User: How can a nanobody grip a site made largely of loops, where hydrophobic side chains lie among charges and exposed backbone? The target is 5-formyltetrahydrofolate cyclo-ligase from Megamonas.

Target sequence: MQTQLTKNKKTQRKFFLEQRRALCTSDREMYSKQIIQKVINSAQYQKSTVCFLFAAMKDEVQTKELILDALRAGKRVCLPYITDKKNGLMEATEISSFDELIVGAYGILSVNENNLRFVNPQDIDFILVPGVGFDKRGYRLGMGGGFYDRYLPKAINAYLTAVIYNCQLADTVVIDEYDAKVDAIFTEKESIIL

Starting nanobody: QVQLVESGGGLVQAGGSLRLSCVVSGSDLSIYRAGWYRQAPGKQRELVAAINTRGTIYYVDSVKGRFTISKDNAKKTVYLQMNSLKPEDTADYFCNLRNLLDYGENVWGQGTQVTVSS

Here is the predicted structure of the unmutated complex.
């Protein structure tokens, strides 16, 4: 029973990763700017004081402008730090400037582990949520490591906003009983408030 | 003017059970993140359990498997079932509602005392 669910999730991940990879660099840049502007203009982001964001991988929606906007607005900005890779655990760690980020594995910007300032998940009021795909009900298909699935329930007071390219928006994603649901999804084509 | 009234506290022996209730008036319970906090004398208030508008449930580690949060939207009531109680669960228990669409709306009850004797 669980074997068929796992195979269906793997198949969906592969499909959406292929769709995302097919975007050219200029489209990614253009769509990312459009999507991030929607987040910046949203009431829930504007009213938030403690944001848990992410530093995007190359093919994800690019988040640098959002991180800079949040810092300029005087918000507390947190990024993920993996504390236990084997068990899929992470924490939110605060940064004071974009310059604190260092080049990590595969050229991806990472937090400086010599300057960790963990934030209580209950203090976070806004989370930008990555994913491989989302459906219009708000359910997320992640990369399979379970980091956000384990973290998001702890951030019980946070408004959850997904950012994806429109090609990652599905009719239905494969879910189980414990899969997290977001409050909003922004793509370059749509704004879905749930 | 949302108001919360807690009940169900009291004195119980270790290993016993209590069920706390929080009755909500003045609004629709379904729009809130509902939570139970506790505060022992001289300690900071801590979140014990919560259920949000997405249906996500949180428990602090010290109560996992022993406490169950639930809500009944029709009765406008939030519950905390507390089983296998320990002396360290002794505290004032407070119901809290937060509106994630209106950050200024954060409502507290007056609390109900739970005392667990050994």
């Amino acid at each position: 029973m669980q074997t068929q669910l796992t195979k269906n999730k793997k198949t969906q991940r592969k499909f959406f990763l292929e769709q995302r990879r097919a975007l050219c660099t200029s489209d990614r840049e253009m769509y990312s700017k459009q999507i991030i502007q929607k987040v910046i203009n949203s009431a829930q982001y504007q009213k938030s004081t403690v944001c848990f964001l992410f530093a995007a991988m190359k093919d994800e929606v690019q988040t640098k402008e959002l991180i800079l906007d949040a810092l300029r607005a005087g918000k507390r900005v947190c990024l993920p730090y993996i504390t236990d890779k084997k068990n899929g655990l992470m924490e939110a760690t605060e940064i004071s400037s974009f310059d604190e980020l260092i080049v990590g594995a595969y050229g991806i910007l990472s937090v400086n582990e010599n300057n960790l300032r963990f934030v209580n998940p209950q203090d976070i009021d806004f989370i930008l949520v990555p994913g491989v795909g989302f459906d219009k009900r708000g359910y997320r298909l992640g990369m399979g490591g379970g980091f956000y699935d384990r973290y998001l329930p702890k951030a019980i007071n946070a408004y959850l906003t997904a950012v994806i390219y429109n090609c990652q928006l599905a009719d239905t994603v494969v879910i189980d009983e414990y899969d997290a649901k977001v409050d909003a999804i922004f793509t370059e084509k749509e704004s879905i408030i749930l | 003017q949302v108001q919360l009234v807690e009940s169900g506290g009291g004195l119980v022996q270790a290993g016993g059970s209590l069920r706390l209730s929080c009755v909500v008036s003045g609004s629709d319970l379904s729009i809130y993140r509902a939570g139970w906090y506790r505060q022992a004398p001289g300690k900071q208030r801590e979140l014990v359990a919560a259920i949000n508008t997405r249906g996500t449930i949180y428990y602090v580690d010290s109560v996992k498997g022993r406490f169950t949060i639930s809500k009944d939207n029709a009765k406008k009531t939030v519950y905390l079932q507390m089983n296998s109680l320990k002396p360290e669960d002794t505290a004032d228990y407070f119901c809290n509602l937060r509106n994630l669409l209106d950050y200024g709306e954060n409502v507290w009850g007056q609390g109900t005392q739970v005392t667990v004797s050994s």

Advisor: It has to cover nonpolar surface while giving partners to the polar groups it buries. All structures and binding effects here are computed, and none has been checked by experiment. Numbering is sequential along each chain, with no antibody scheme.

User: The first step changes binder Leu101, which lies in CDR3 against target Tyr159, to Glu. What happens?

Advisor: It ranks about the same, so the starting design stays the running best. Glu still rests on Tyr159, perhaps using its methylene groups in place of leucine's.

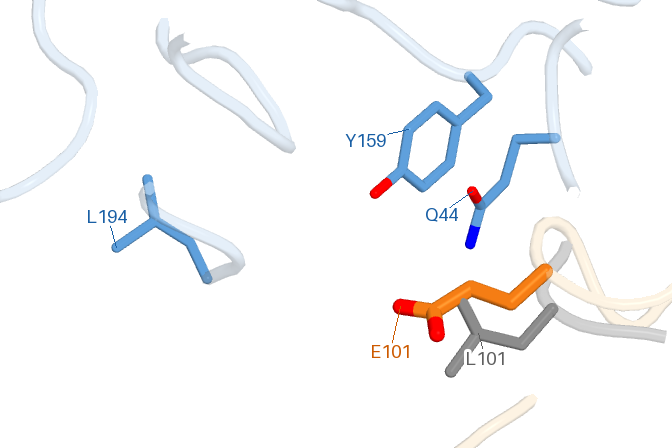
Leu101 to Glu, with the old side chain gray, the new one orange, and target Gln44, Tyr159 and Leu194 blue. These views use one predicted model apiece and draw its polar contacts as dashes; a bond that most other predictions lack is treated as absent in the text.

User: What about Arg54 to Met, Thr56 to Tyr and Leu101 to Asn? In CDR2, Arg54 forms a salt bridge with target Asp183 and hydrogen bonds to the backbone of Ala158 and Lys181. Thr56 touches target Pro153 and Ile156.

Advisor: This is predicted to bind far worse, with no reliable placement on the target. Met cannot replace arginine's polar bonds, a plausible cause, though the changes are not separated.

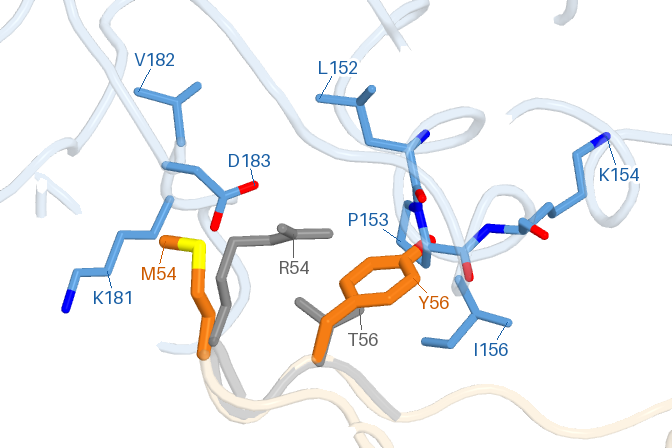
Arg54 to Met and Thr56 to Tyr, laid onto the earlier pose near target Pro153, Ile156 and Asp183.

User: And Leu101 to Ile alone, beside target Tyr159?

Advisor: The rank is essentially unchanged, and Leu stays. Ile only grazes target Gln44 and Tyr159, suggesting that close packing here adds little.

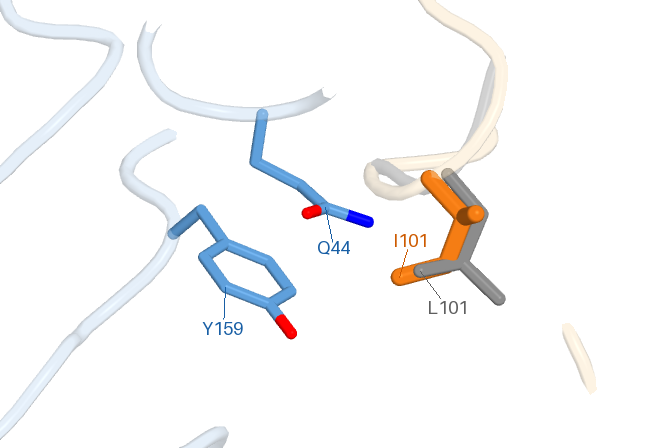
Leu101 to Ile beside target Gln44 and Tyr159.

User: Next come Arg54 to Thr, Arg98 to Ser and Tyr103 to Ala. In CDR3, Arg98 touches target Asn157, while Tyr103 lies against target Gln44, Lys47 and Ser48 and hydrogen-bonds to the backbone of Asp125.

Advisor: The design ranks far lower, and its binding mode is uncertain. Shortening all three side chains probably removes support from both loops.

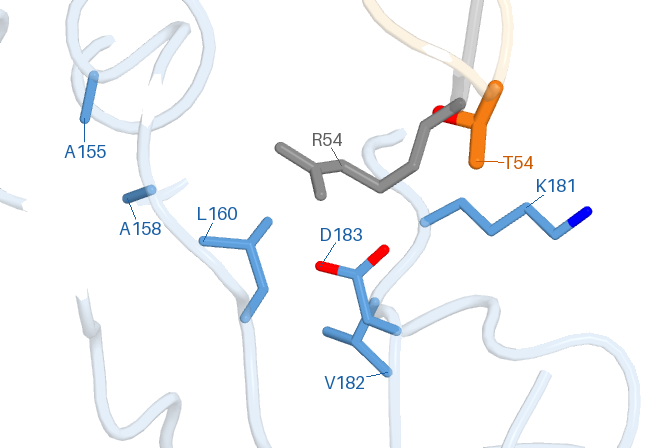
Arg54 to Thr, laid onto the earlier pose near target Ala158, Lys181 and Asp183.

User: How about Asn52 to Arg, Tyr58 to Glu and Tyr103 to Leu? The first two, in CDR2, contact target Ile156, and Tyr58 also meets target Lys154.

Advisor: These are expected to hurt greatly, and no dependable complex emerges. Charged groups may be poor neighbors for Ile156, and Leu lacks tyrosine's hydrogen-bonding hydroxyl.

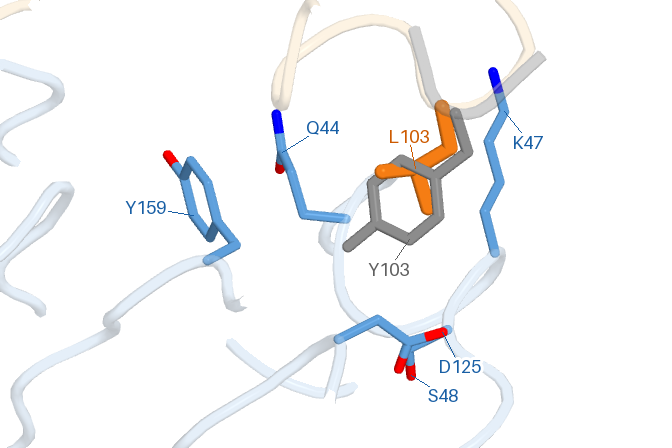
Tyr103 to Leu near target Gln44, Lys47 and Asp125.

User: Suppose Arg33 goes to Asp, Leu100 to Ile and Leu101 to Val. Arg33, in CDR1, touches target Ile156 and hydrogen-bonds to target Asn157, which binder Leu100 also contacts.

Advisor: That ranks far worse. No new contacts can be trusted, but Asp is short and oppositely charged, so it may lose the bond to Asn157.

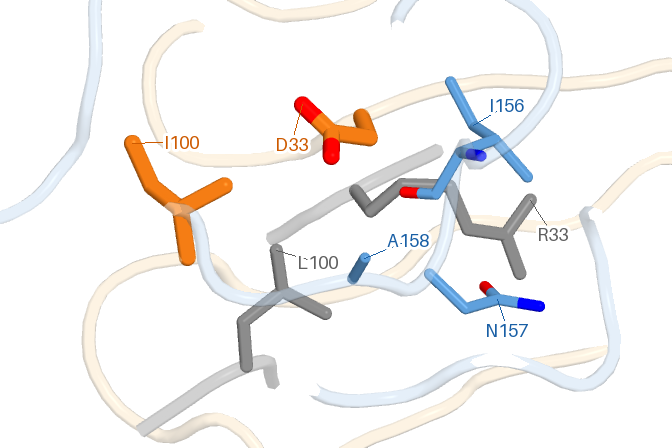
Arg33 to Asp and Leu100 to Ile near target Ile156 and Asn157.

User: What of Arg98 to Glu with Leu101 to Phe, at the contacts with target Asn157 and Tyr159?

Advisor: The pair ranks lower. Its placement is unresolved, and either the charge reversal or the larger ring could be responsible.

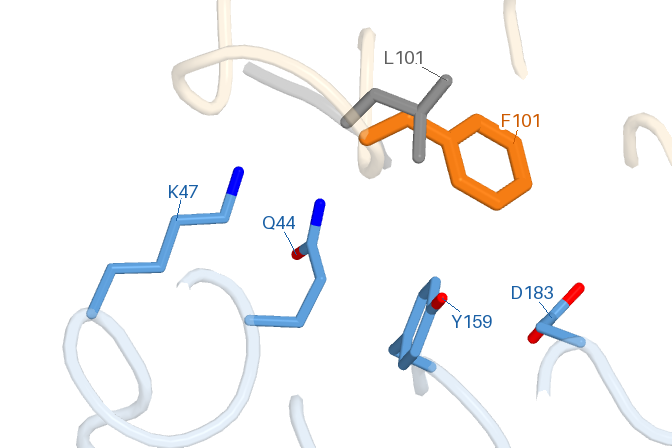
Leu101 to Phe near target Gln44 and Tyr159.

User: Binder Thr56 sits against target Pro153 and Ile156. What does Thr56 to Val do alone?

Advisor: It is predicted to bind worse, with no settled pose. Val keeps the shape but swaps a hydroxyl for a methyl, so the hydroxyl seems useful, although it shows no hydrogen bond to the target.

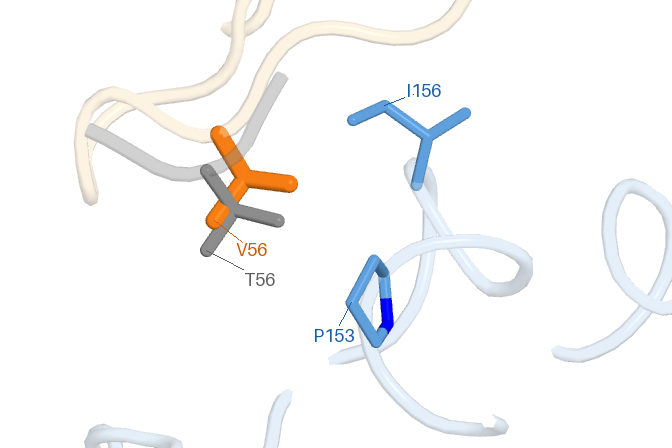
Thr56 to Val beside target Pro153 and Ile156.

User: And Thr56 to Gly, at the same spot?

Advisor: Gly ranks far worse, again without a reliable pose. It loses both hydroxyl and packing surface, and may also loosen CDR2.

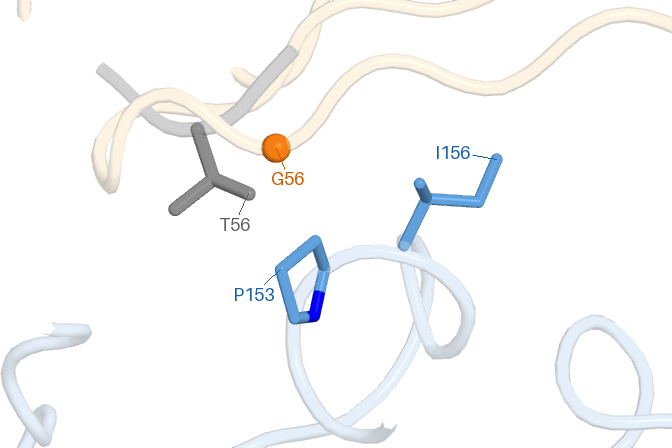
Thr56 to Gly beside target Pro153 and Ile156.

User: The next step pairs Ala50 to Leu with Leu100 to Thr. Ala50, in CDR2, touches target Ile156, and Leu100 touches target Asn157.

Advisor: Together they are expected to hurt badly. The contacts are uncertain, but Leu may crowd Ile156 where a methyl fits.

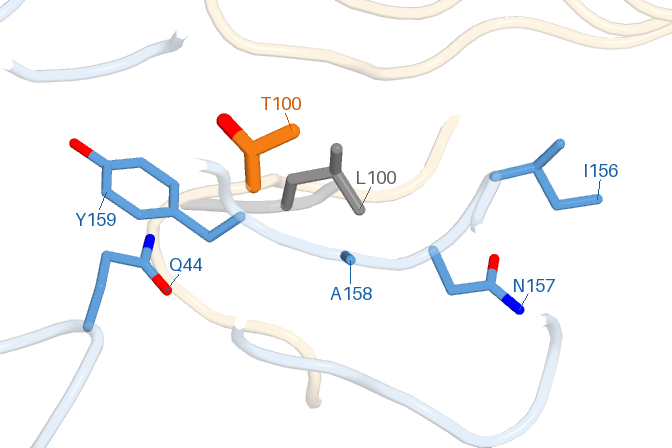
Leu100 to Thr near target Ile156, Asn157 and Tyr159.

User: What about Ala50 to Val and Asn52 to Tyr, both facing target Ile156?

Advisor: This ranks far lower and finds no convincing placement. Both changes add bulk, which suggests limited room around Ile156.

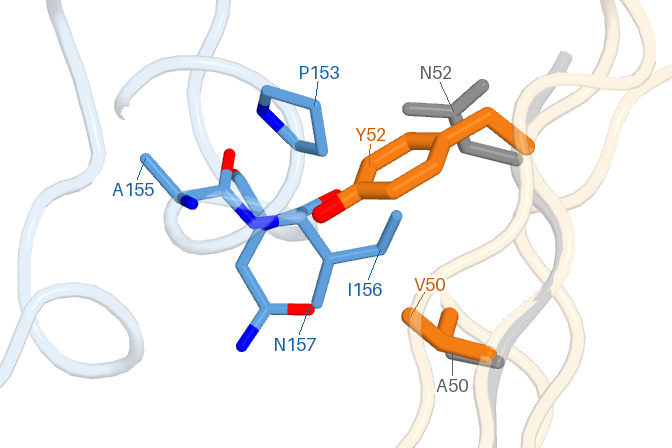
Asn52 to Tyr and Ala50 to Val, laid onto the earlier pose near target Ile156 and Asn157.

User: Consider Arg33 to Lys, Arg54 to Phe and Tyr103 to Arg. The old residues bond to target Asn157, Asp183 and Asp125, respectively.

Advisor: The combination is predicted to bind far worse, leaving the interface undefined. Phe cannot form the salt bridge, though no single change can be blamed.

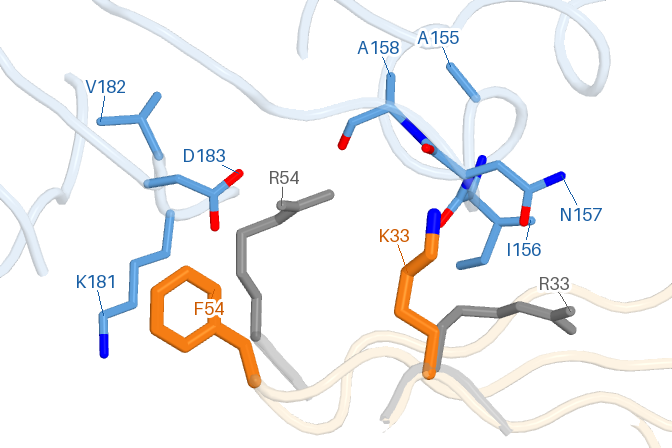
Arg54 to Phe and Arg33 to Lys, laid onto the earlier pose near target Asn157 and Asp183.

User: And Arg54 to Gly, Arg98 to Ser and Tyr103 to Gln, where the old partners include target Asp183, Asn157 and Asp125?

Advisor: It ranks far worse, with no trustworthy pose, so the start remains the running best. Every variant lacking Arg54 falls far, which suggests it is an anchor, although it is never changed alone.

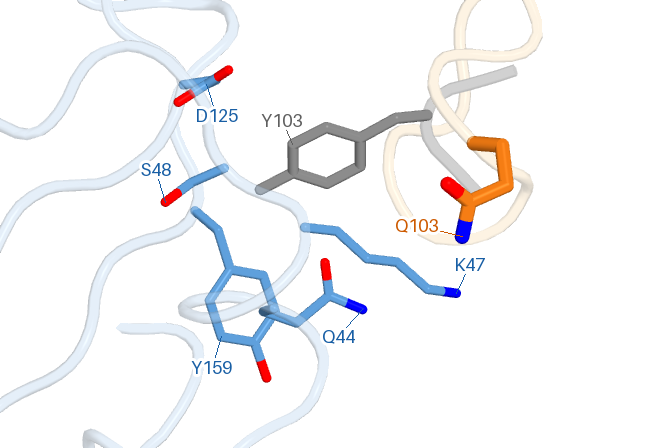
Tyr103 to Gln, laid onto the earlier pose near target Lys47 and Asp125.

User: What about Leu101 to Gln with Tyr103 to Thr? Leu101 rests on target Tyr159, and Tyr103 spans target Gln44, Lys47, Ser48 and Asp125.

Advisor: This ranks better and becomes the running best. Gln101 keeps the Tyr159 contact and adds a hydrogen bond to Gln44, while Thr103 merely brushes Lys47. The amide may suit this polar edge, and the tyrosine appears dispensable despite its broad contact, but credit belongs to the pair.

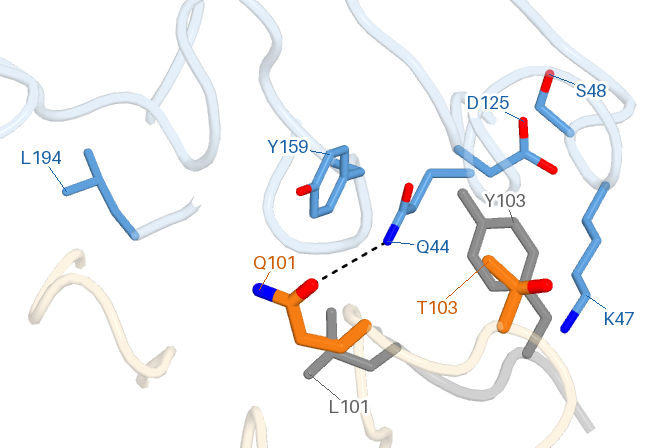
Tyr103 to Thr and Leu101 to Gln near target Gln44, Lys47 and Tyr159.

User: On that design come Thr56 to Ser, Arg98 to Leu and Gly104 to Asp. Thr56 touches target Pro153 and Ile156, Arg98 touches target Asn157, and Gly104 in CDR3 has no stable partner.

Advisor: The set is expected to help, and all three carry forward. Asp104 forms a salt bridge with target Lys47, Ser56 keeps only the Pro153 contact, and Leu98 makes no lasting contact.

Elsewhere, binder Asn52 gains a hydrogen bond to the target's Ile156 backbone. Binder Gln101 now bonds to target Gln44 through its own backbone, and its side chain bonds to the backbone of target Leu194. Target Gln122 loses its contact with framework Leu47 and a hydrogen bond from binder Tyr58. The new polar bonds plausibly outweigh these losses.

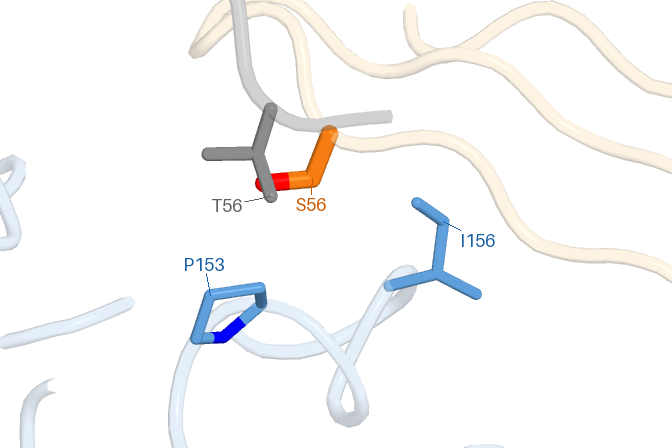
Thr56 to Ser beside target Pro153 and Ile156.

User: Binder Thr103 only skims target Lys47. What does Thr103 to Arg do?

Advisor: It ranks higher, giving a new running best. Arg103 lies against target Asp125 and hydrogen-bonds to the backbone of both Asp125 and Asn157, while binder Arg54 gains a bond to the backbone of target Ala155. Arginine's length probably brings its donors to carbonyls that Thr cannot reach. Its earlier poor showing may therefore reflect the accompanying changes or the different background.

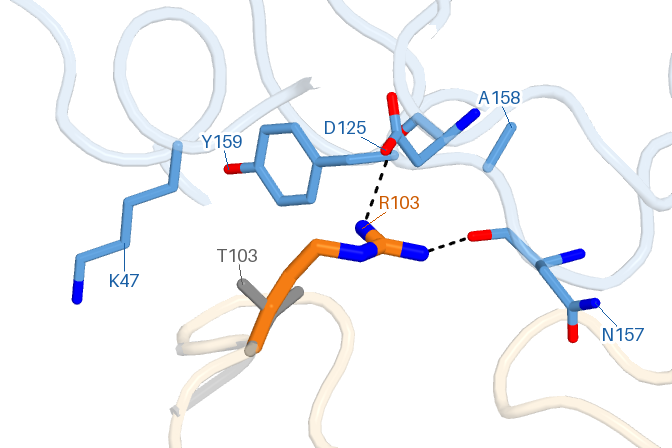
Thr103 to Arg near target Lys47, Asp125 and Asn157.

User: What about Ser56 to Thr with Asp104 to Gly? Ser56 touches target Pro153, and Asp104 pairs with target Lys47.

Advisor: That is predicted to bind worse, so Ser56 and Asp104 stay. Thr56 regains target Ile156, but the Lys47 salt bridge from position 104 disappears. Binder Arg54 also loses its bond to target Ala155, and binder Tyr58 its packing against target Gln122. The lost charge pair is a likely cause, though it is not isolated.

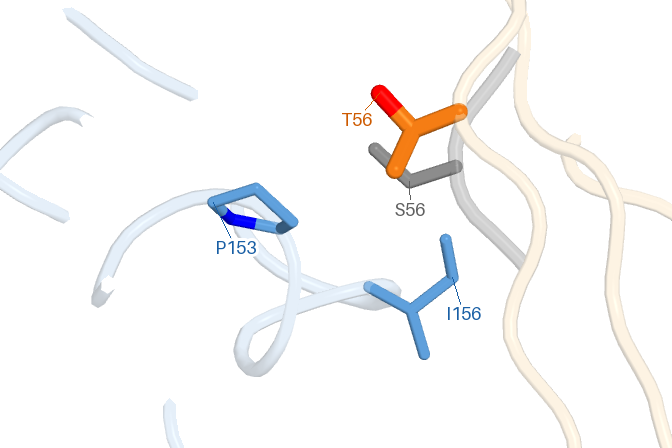
Ser56 to Thr beside target Pro153 and Ile156.

User: Which design is best overall?

Advisor: The one carrying Ser56, Leu98, Gln101, Arg103 and Asp104. It ranks far better than the start, and its interface is modeled with confidence.

Its sequence: QVQLVESGGGLVQAGGSLRLSCVVSGSDLSIYRAGWYRQAPGKQRELVAAINTRGSIYYVDSVKGRFTISKDNAKKTVYLQMNSLKPEDTADYFCNLLNLQDRDENVWGQGTQVTVSS

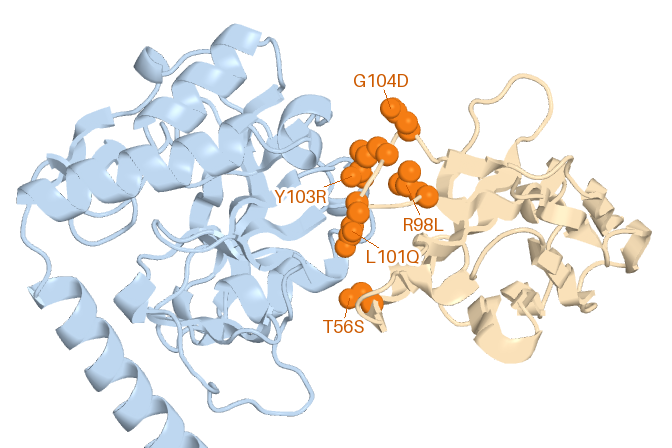
The final complex, with the target pale blue, the binder pale orange and the changed side chains as orange spheres.

User: So what does this target want from a binder?

Advisor: The predictions favor a close fit around target Ile156, surrounded by polar bonds. On the binder, that means compact Ala50 and Asn52, aromatic Tyr58 and a small hydroxyl-bearing residue at 56. Long hydrogen-bond donors serve the target's loops: Arg33 for target Asn157, Arg54 for target Asp183 and nearby backbone, and Arg103 for the backbone of target Asp125 and Asn157. Acidic binder residues at 102 and 104 pair with target Lys47. Position 101 tolerates several side chains, with Gln adding hydrogen bonding.

The predictions disfavor Val or Gly at 56. From combined changes only, they also argue against adding bulk at 50 and 52 or replacing Arg33 or Arg54.